# Fitting a minibinder to a CDGSH iron-binding domain

A protein surface made largely of loops and short strands poses an awkward chemical problem. Its exposed backbone groups and charged side chains are well solvated, so a binder that displaces the water must offer them new partners while also covering the hydrophobic patches in between. The site studied here was such a surface, on an iron-binding zinc finger CDGSH type domain-containing protein from Actinomycetes.

Target sequence, possibly one domain of the protein: MRHKADNPVTVTPCEDGPLLLRGPFTLTTQDGAVIDPGRATVALCRCGRSSSKPFCDGSHRPAGFQARSEPDDPP

Starting minibinder, 83 residues: GPDDLSEAEMERLVDAGIREALKRGLGPILMDIIRNNPPEQAAKDAISIVVAMAPGYGSYSERSLRRIERILYREFKRLKAAQ

This is the structural model for those sequences.
């Protein structure tokens, strides 16, 4: 059985919502400065409407944001 | 707005967010958070899920996020005490 310490980083697109990150990841600015999210489970804005980017603040709900959890089909 | 919700209304919002997360298949993630962290850390982590899943509101202020955290903390502490 896998040991709990074998914990990969996962990124889960929530349907119609944010990207949910879990595991041993680091967030940085594009210049490489570390961003401390203050928690180990982090939701990142996918909709572009958050008032606290890069983090989800729930704005995707009133914005009516639509995006699948699954990848889009190829064109 | 969400800052105007009574304690009971906020509790129902948090419960609705958890139920929606379970409906959408996030149960294993929630259980991992609850089982593998002390209740204070579990509550902080679960905010991300409630904000993502709770119906009817967005643009949560810091005040509302702290209210959500306190509700989650009480629930998770109660659940751990029952183990």
């Amino acid at each position: 059985m896998r040991h709990k310490a074998d914990n990969p980083v996962t990124v889960t697109p929530c349907e119609d919502g944010p990207l949910l990150l879990r595991g041993p990841f680091t967030l940085t600015t594009q210049d490489g400065a570390v961003i401390d999210p203050g928690r180990a489970t982090v939701a990142l804005c996918r909709c572009g409407r958050s008032s606290s980017k890069p983090f989800c603040d729930g704005s995707h709900r009133p914005a009516g944001f639509q995006a699948r959890s699954e990848p889009d089909d190829p064109p | 707005g969400p800052d105007d919700l009574s304690e009971a209304e906020m509790e129902r919002l948090v419960d609705a967010g958890i139920r929606e997360a379970l409906k959408r298949g996030l149960g294993p993630i929630l259980m991992d958070i609850i089982r593998n962290n002390p209740p204070e850390q579990a509550a902080k982590d679960a905010i991300s899920i409630v904000v993502a899943m709770a119906p009817g509101y967005g643009s949560y202020s810091e005040r509302s996020l702290r209210r959500i955290e306190r509700i989650l903390y009480r629930e998770f502490k109660r659940l751990k005490a029952a183990q």

All structures and binding changes described here were computed, and none was measured in the lab.

In the starting model, binder helix 3 ran from target residues 39 to 42, past P18 and L20, to the target loop and short helix at 56 to 62. The binder loop after helix 3 met target D57, helix 2 lay against target L20 and R22, and helix 1 reached target E15. Each variant was made from the best design so far, the incumbent, and compared with it.

## 1. Positions 32, 45 and 48

The first variant changed D to A at position 32, D to F at position 45 and S to V at position 48. Binder D32 had formed a salt bridge with target R22. D45 had hydrogen-bonded to the target backbone at A40 and T41, and S48 at T41.

Predicted binding was far weaker, and no reliable pose emerged. Replacing these polar groups with hydrocarbon probably left their partners unsatisfied, though no single mutation could be blamed.

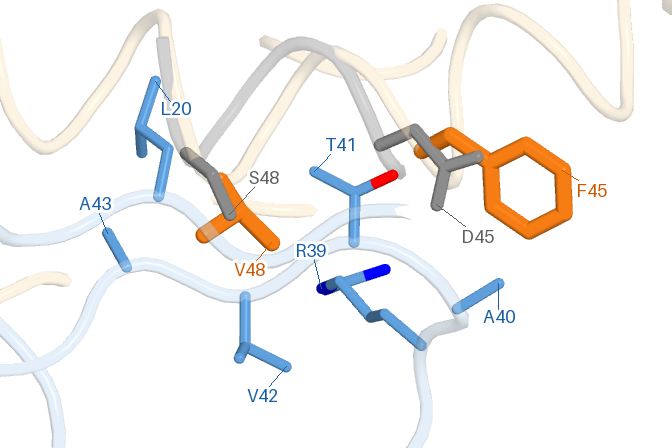
S to V at position 48 and D to F at position 45 near target A40, T41 and V42, with old side chains gray, new ones orange and target residues blue. These views use one predicted model apiece and draw its polar contacts as dashes; the description keeps to bonds found in a majority of the models.

## 2. Positions 51, 52 and 60

This variant combined V to I at position 51, A to S at position 52 and Y to L at position 60. Binder V51 had rested on target C56 and D57, and A52 on target P18. The backbones of A52 and Y60 had hydrogen-bonded to target H60 and D57, respectively.

The combination was predicted to be strongly deleterious. The binder could not be placed with confidence, leaving the cause unresolved.

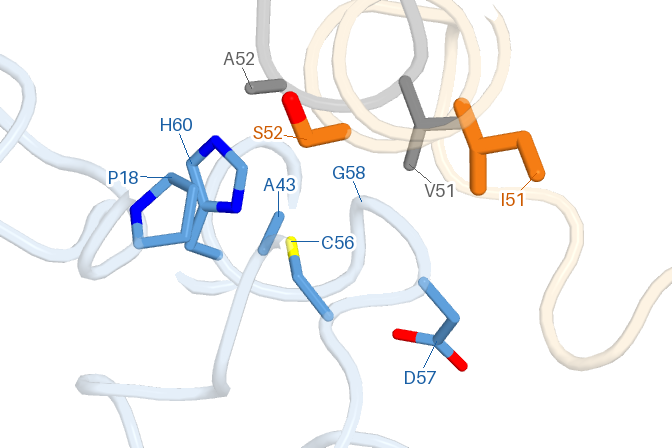
A to S at position 52 and V to I at position 51 beside target P18, C56, D57 and H60.

## 3. Position 24

Changing R to Q at position 24 removed a helix 1 arginine that had hydrogen-bonded to the backbone of target E15 while sitting near the like charge of target R61.

The variant was inferior by the score. Glutamine only grazed E15, and binder D45 and S48 each lost a contact with target T41. Any relief from repulsion apparently failed to offset those losses in this background.

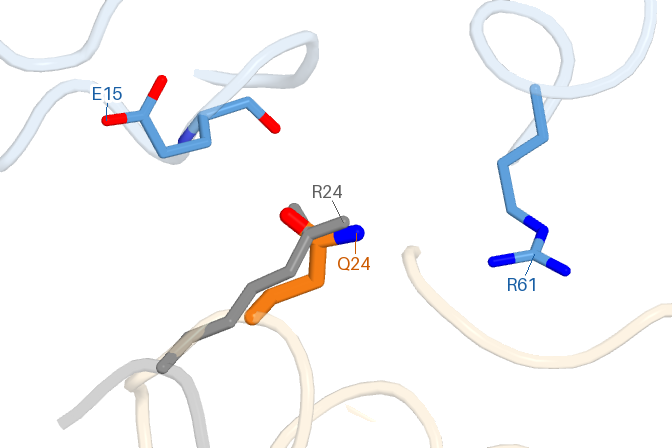
R to Q at position 24, with target E15 and R61.

## 4. Positions 24, 49 and 57

Here R to Q at position 24 came with I to M at position 49 and Y to E at position 57. Binder R24 had bonded to target E15, I49 had packed against target L20, and the loop residue Y57 had skimmed target G58, R61 and P62.

These mutations were expected to reduce affinity sharply. Without a dependable pose, their effects could not be separated.

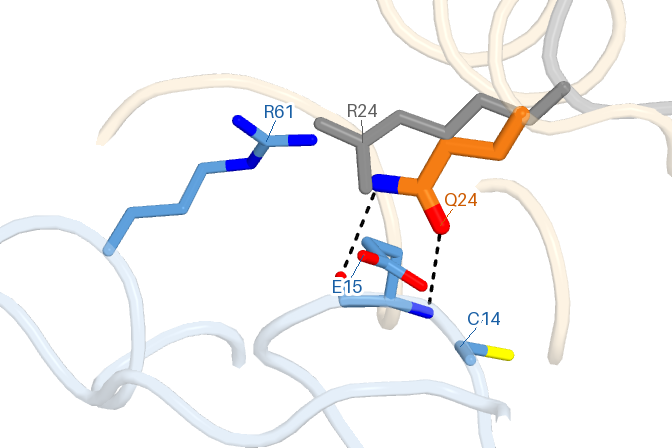
R to Q at position 24 near target C14, E15 and R61.

## 5. Position 59

The mutation was S to Y at position 59, in the binder loop. This serine had shared a main-chain hydrogen bond with target D57 and also bonded to the target's own S59.

Predicted binding was weaker. Tyrosine made neither bond and merely brushed D57, while binder D45 and S48 lost contacts with target T41. The bulky ring may have kept the two backbones apart.

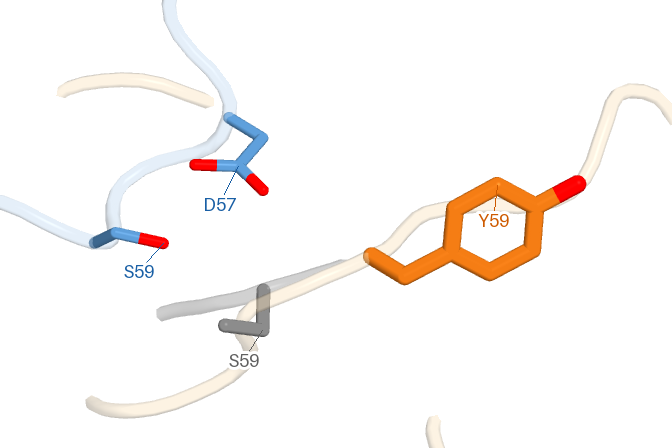
S to Y at position 59 beside target D57 and S59.

## 6. Positions 48, 54 and 59

This variant carried S to R at position 48, A to I at position 54 and S to F at position 59. Binder S48 had engaged target T41 and V42, A54 had lightly touched target R61, and binder S59 had bonded to target D57 and S59.

It was far inferior by the score, with no trustworthy placement. All three side chains grew, so crowding was a plausible cause.

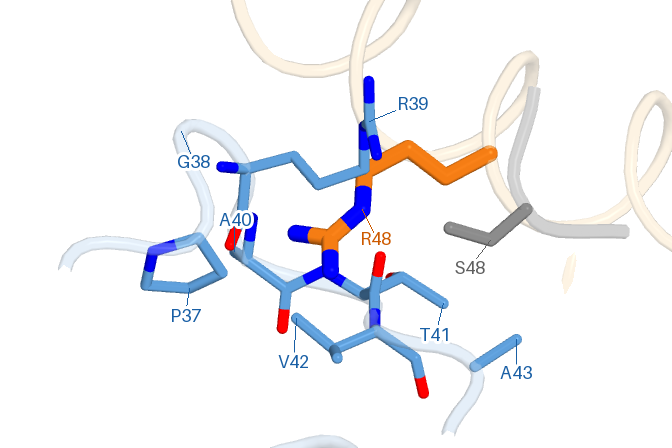
S to R at position 48, overlaid on the earlier design's pose, near target R39, T41 and V42.

## 7. Position 52

Next came A to L at position 52, near the end of helix 3. The alanine had nestled against target P18, with its backbone bonded to target H60.

This mutation alone was predicted to be highly deleterious, and the binding pose became uncertain. A backbone hydrogen bond requires close approach, so a space that suited a methyl group probably could not accept leucine.

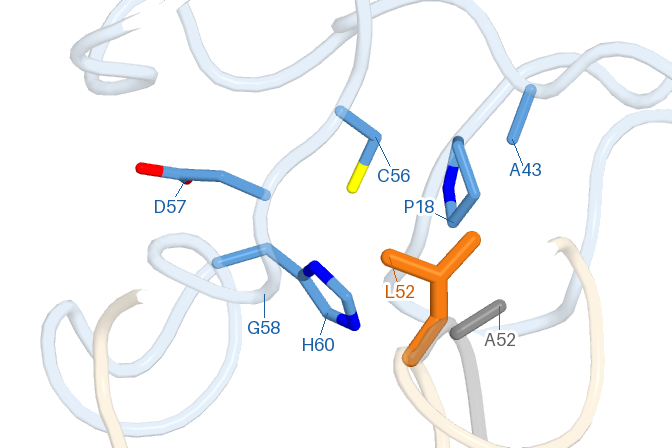
A to L at position 52 among target P18, A43, C56 and H60.

## 8. Position 48

Changing S to E at position 48 replaced a small helix 3 residue that had bonded to the backbone of target T41 and packed against T41 and V42.

The mutation was expected to reduce affinity. Yet glutamate formed a salt bridge with target R39, bonded to the A43 backbone and packed against R39 and V42, while binder A54 and S59 gained backbone bonds. These additions may not have repaid the loss of T41 and the cost of desolvating a carboxylate.

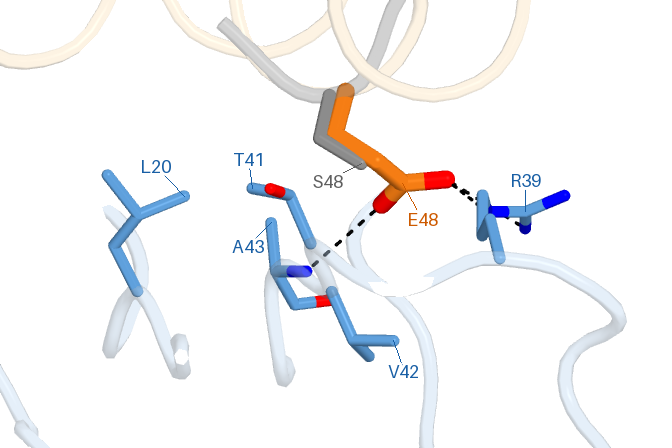
S to E at position 48, with target R39, T41, V42 and A43.

## 9. Position 51

The mutation V to I at position 51 was now tested alone. This helix 3 valine had lain against target C56 and D57.

Predicted binding was stronger, and the variant became the incumbent. Isoleucine packed against C56, and binder R24 gained a salt bridge with target D16. The extra carbon may have improved the fit over the cysteine. In hindsight, variant 2 probably suffered from its other mutations or from their combination.

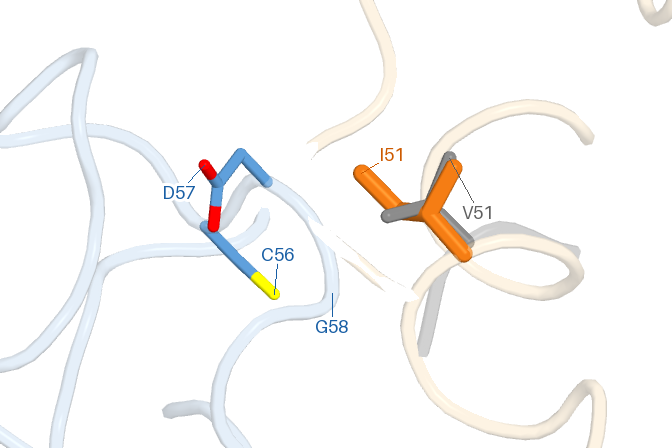
V to I at position 51 beside target C56, D57 and G58.

## 10. Positions 32, 45 and 52

This variant changed D to E at position 32, D to E at position 45 and A to S at position 52. The original binder residues had contacted, respectively, target R22, the A40 and T41 backbone, and P18 and H60.

Predicted binding was much weaker, with no convincing pose. Since charges were preserved, side-chain length or the added hydroxyl presumably mattered. Serine at 52 had also appeared in variant 2, but neither variant isolated it.

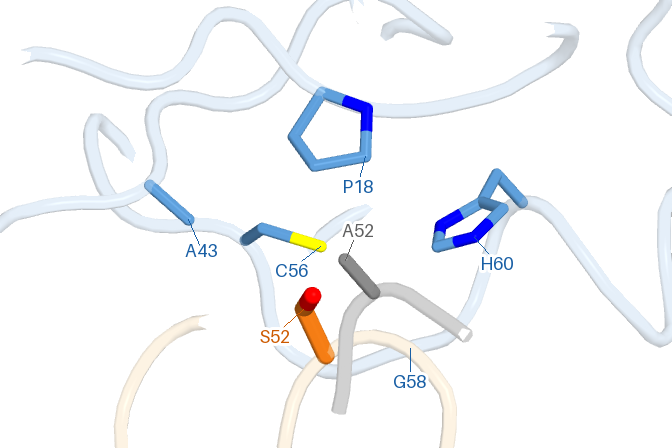
A to S at position 52 near target P18, C56 and H60.

## 11. Position 8

The mutation A to R at position 8 altered a helix 1 residue that had no persistent contact with the target.

It was predicted to be neutral and was not kept. Arginine found no steady partner either, which likely explained the indifference.

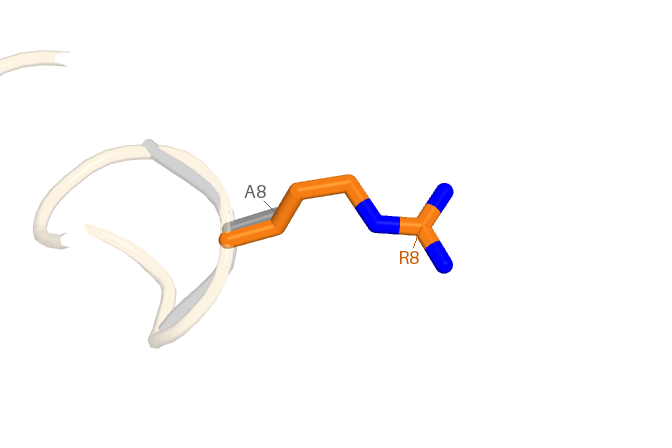
A to R at position 8, with no target residue close enough to draw.

## 12. Position 45

Changing D to Y at position 45 replaced the helix 3 aspartate that had packed against target A40 and T41 and bonded to their backbone.

A large reduction in affinity was expected, and the complex could not be modelled reliably. A compact carboxylate can accept hydrogen bonds from neighboring backbone NH groups, an arrangement that tyrosine probably could not reproduce.

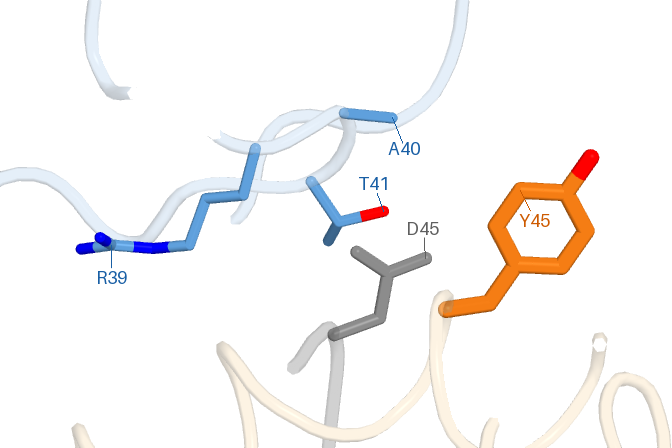
D to Y at position 45 beside target R39, A40 and T41.

## 13. Position 47

The mutation I to L at position 47 moved the branch point of a helix 3 side chain that had leaned on target R39.

This variant was superior by the score and became the incumbent, carrying L47 with I51. Leucine scarcely touched R39, but binder K44 now packed against it. The benefit may therefore have come indirectly, from repacking around the arginine.

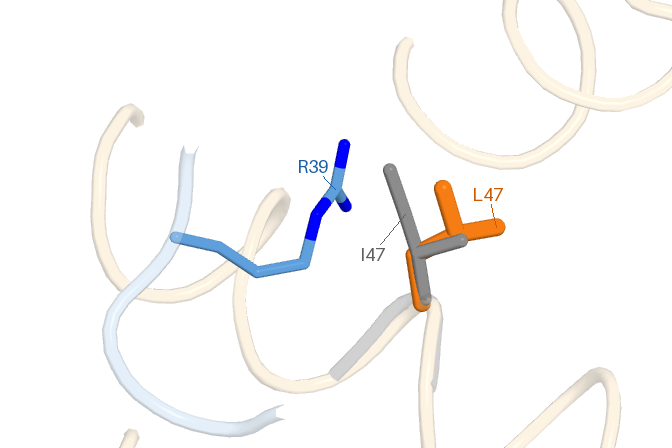
I to L at position 47, with target R39.

## 14. Position 1

At the binder's N terminus, G to S at position 1 changed a residue with no lasting target contact.

Predicted binding was essentially unchanged, so the incumbent stayed. Serine likewise made no steady contact, presumably lying too far from the site to matter.

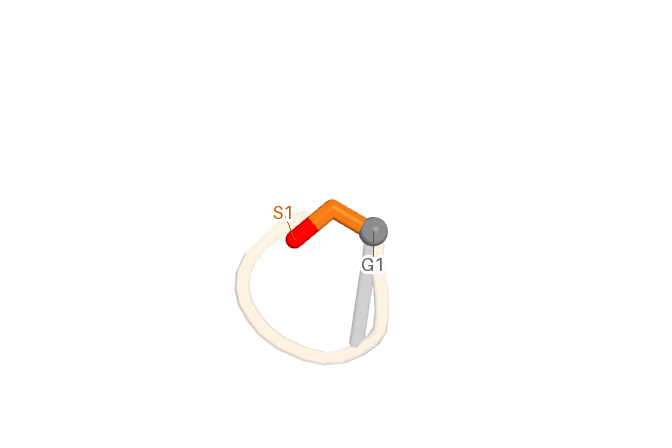
G to S at position 1, with no target residue near enough to show.

## 15. Positions 24, 58 and 59

This variant combined R to F at position 24, G to F at position 58 and S to N at position 59. In the incumbent, R24 had formed a salt bridge with target E15. Binder G58 had grazed target D57, G58 and P62, and binder S59 had bonded to target D57 and S59.

The set was predicted to be strongly deleterious. Binder F24 packed against target E15, F58 covered target G58, S59 and P62, and N59 held target D57 but not S59. Binder E20 and L26 gained contacts with target R61 and C14. However, K44, I51 and M53 lost their packing on target R39, C56 and C14, suggesting that the new contacts came at the expense of seating helix 3.

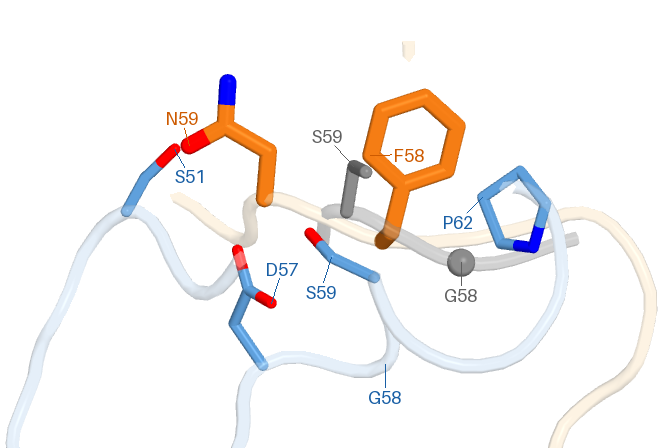
S to N at position 59 and G to F at position 58 near target D57, G58, S59 and P62.

## 16. Position 65

The mutation L to Q at position 65 lay in helix 4, where the leucine had made no regular target contact.

Predicted binding was far weaker. Glutamine brushed target R39, binder E20 paired with target R61, and I51 reached target D57. Meanwhile, binder K44 lost its hold on R39, and binder S59 lost its main-chain bond to D57. Leucine may have supported the helical packing that positioned these residues.

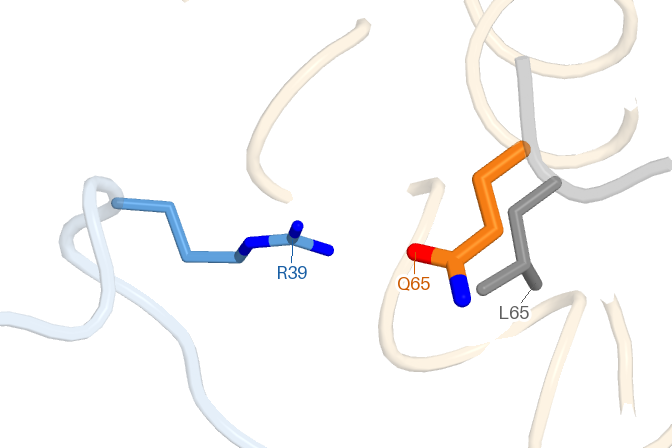
L to Q at position 65, with target R39.

## 17. Positions 24, 41 and 56

Here R to Q at position 24 joined Q to E at position 41 and G to D at position 56. Binder R24 had paired with target E15, Q41 had skimmed target R39 and A40, and G56 had grazed target R61.

The combination was expected to enhance affinity, and all three mutations entered the incumbent. Q24 and D56 made only glancing contact with target E15 and R61, respectively, and E41 had no steady partner. Binder D45 gained a hydrogen bond to target T41, while I33 lost its packing there.

Each mutation made the binder more negative, which may have suited the site's arginines. None could be credited individually, and R to Q at position 24 alone had been inferior by the score in the starting background.

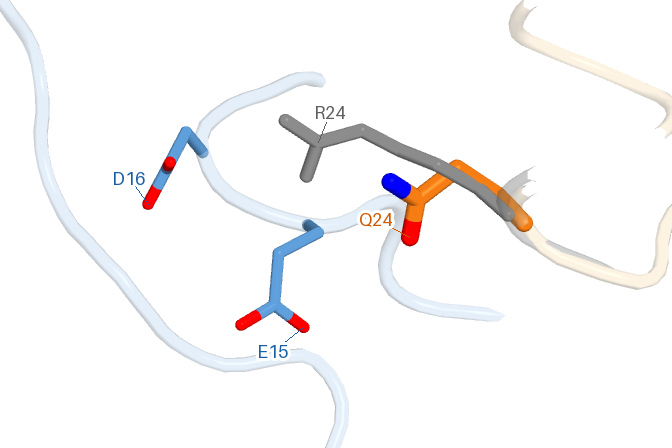
R to Q at position 24 near target E15 and D16.

## 18. Positions 45, 51 and 59

This variant changed D to S at position 45, I to V at position 51 and S to Y at position 59. Binder D45 had bonded to target A40 and T41, I51 had covered target C56, and binder S59 had bonded to target D57 and S59.

By the score it was far inferior, and no credible pose was found. Earlier single mutations had favored the incumbent's residue at each position, so several penalties may have accumulated.

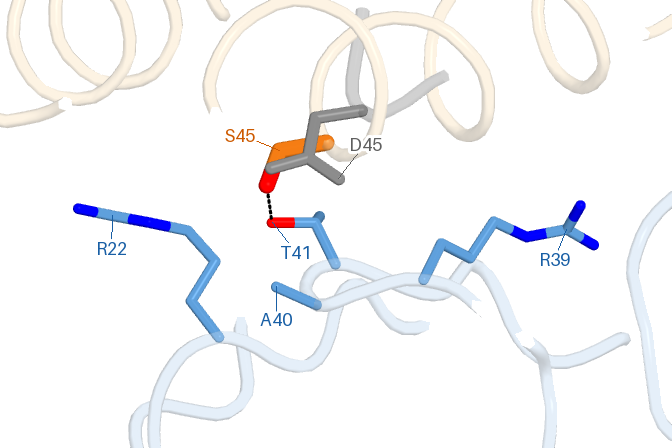
D to S at position 45, with target R22, R39, A40 and T41.

## 19. Position 54

The mutation A to V at position 54 enlarged a loop residue just after helix 3, whose backbone had bonded to target R61.

It was predicted to be severely deleterious. Valine kept that bond, although binder D45 lost its recently gained hydrogen bond to target T41. So small a change in contacts did not readily explain the size of the effect.

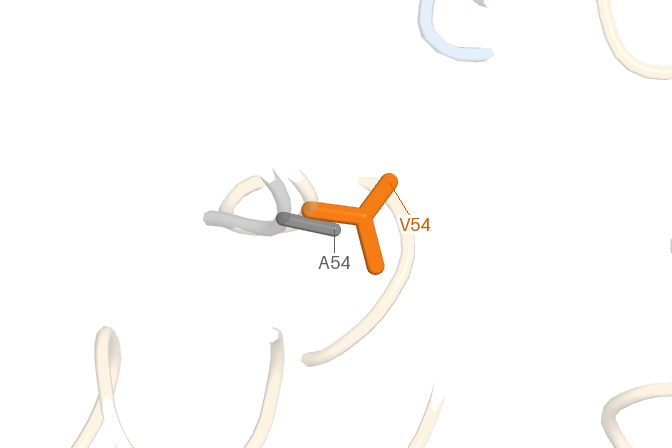
A to V at position 54, with no target residue within drawing range.

## The final design

Variant 17 was the best overall, with predicted binding far stronger than at the start and a confidently modelled interface. It carried R to Q at position 24, Q to E at position 41, I to L at position 47, V to I at position 51 and G to D at position 56.

Final sequence: GPDDLSEAEMERLVDAGIREALKQGLGPILMDIIRNNPPEEAAKDALSIVIAMAPDYGSYSERSLRRIERILYREFKRLKAAQ

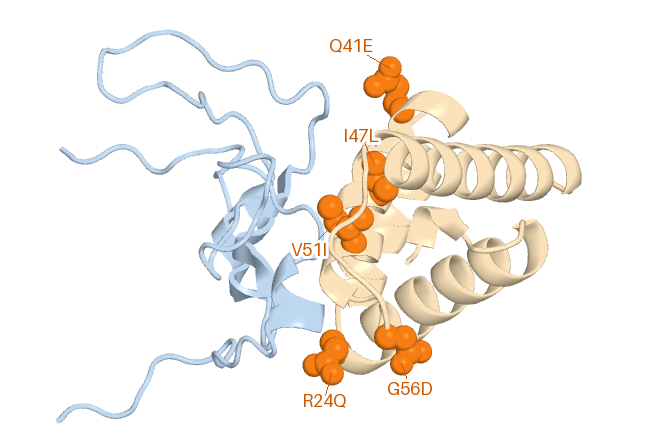
The final complex, with the target pale blue, the binder pale orange and side chains that differ from the start as orange spheres.

## What this target wants from a binder

The predictions favored compact residues where the binder approached the target backbone: aspartate at 45 against target A40 and T41, serine at 48 against T41, alanine at 52 against P18 and H60, and serine at 59 against D57. Larger replacements tested alone at each position weakened predicted binding, even when they added a salt bridge.

Nearby, the predictions preferred modest aliphatic adjustments, with isoleucine at 51 over target C56 and leucine at 47 near R39. Binder I29, D32 and I33 met target R22, while K44, I49, M53 and Y60 held target R39, L20, C14 and D57, respectively, although none of these was mutated alone. A more negative rim was favored as a combination.

The changes to avoid, according to the predictions, were added bulk at those compact positions, valine in place of alanine at 54, and polar glutamine in place of the probably structural leucine at 65.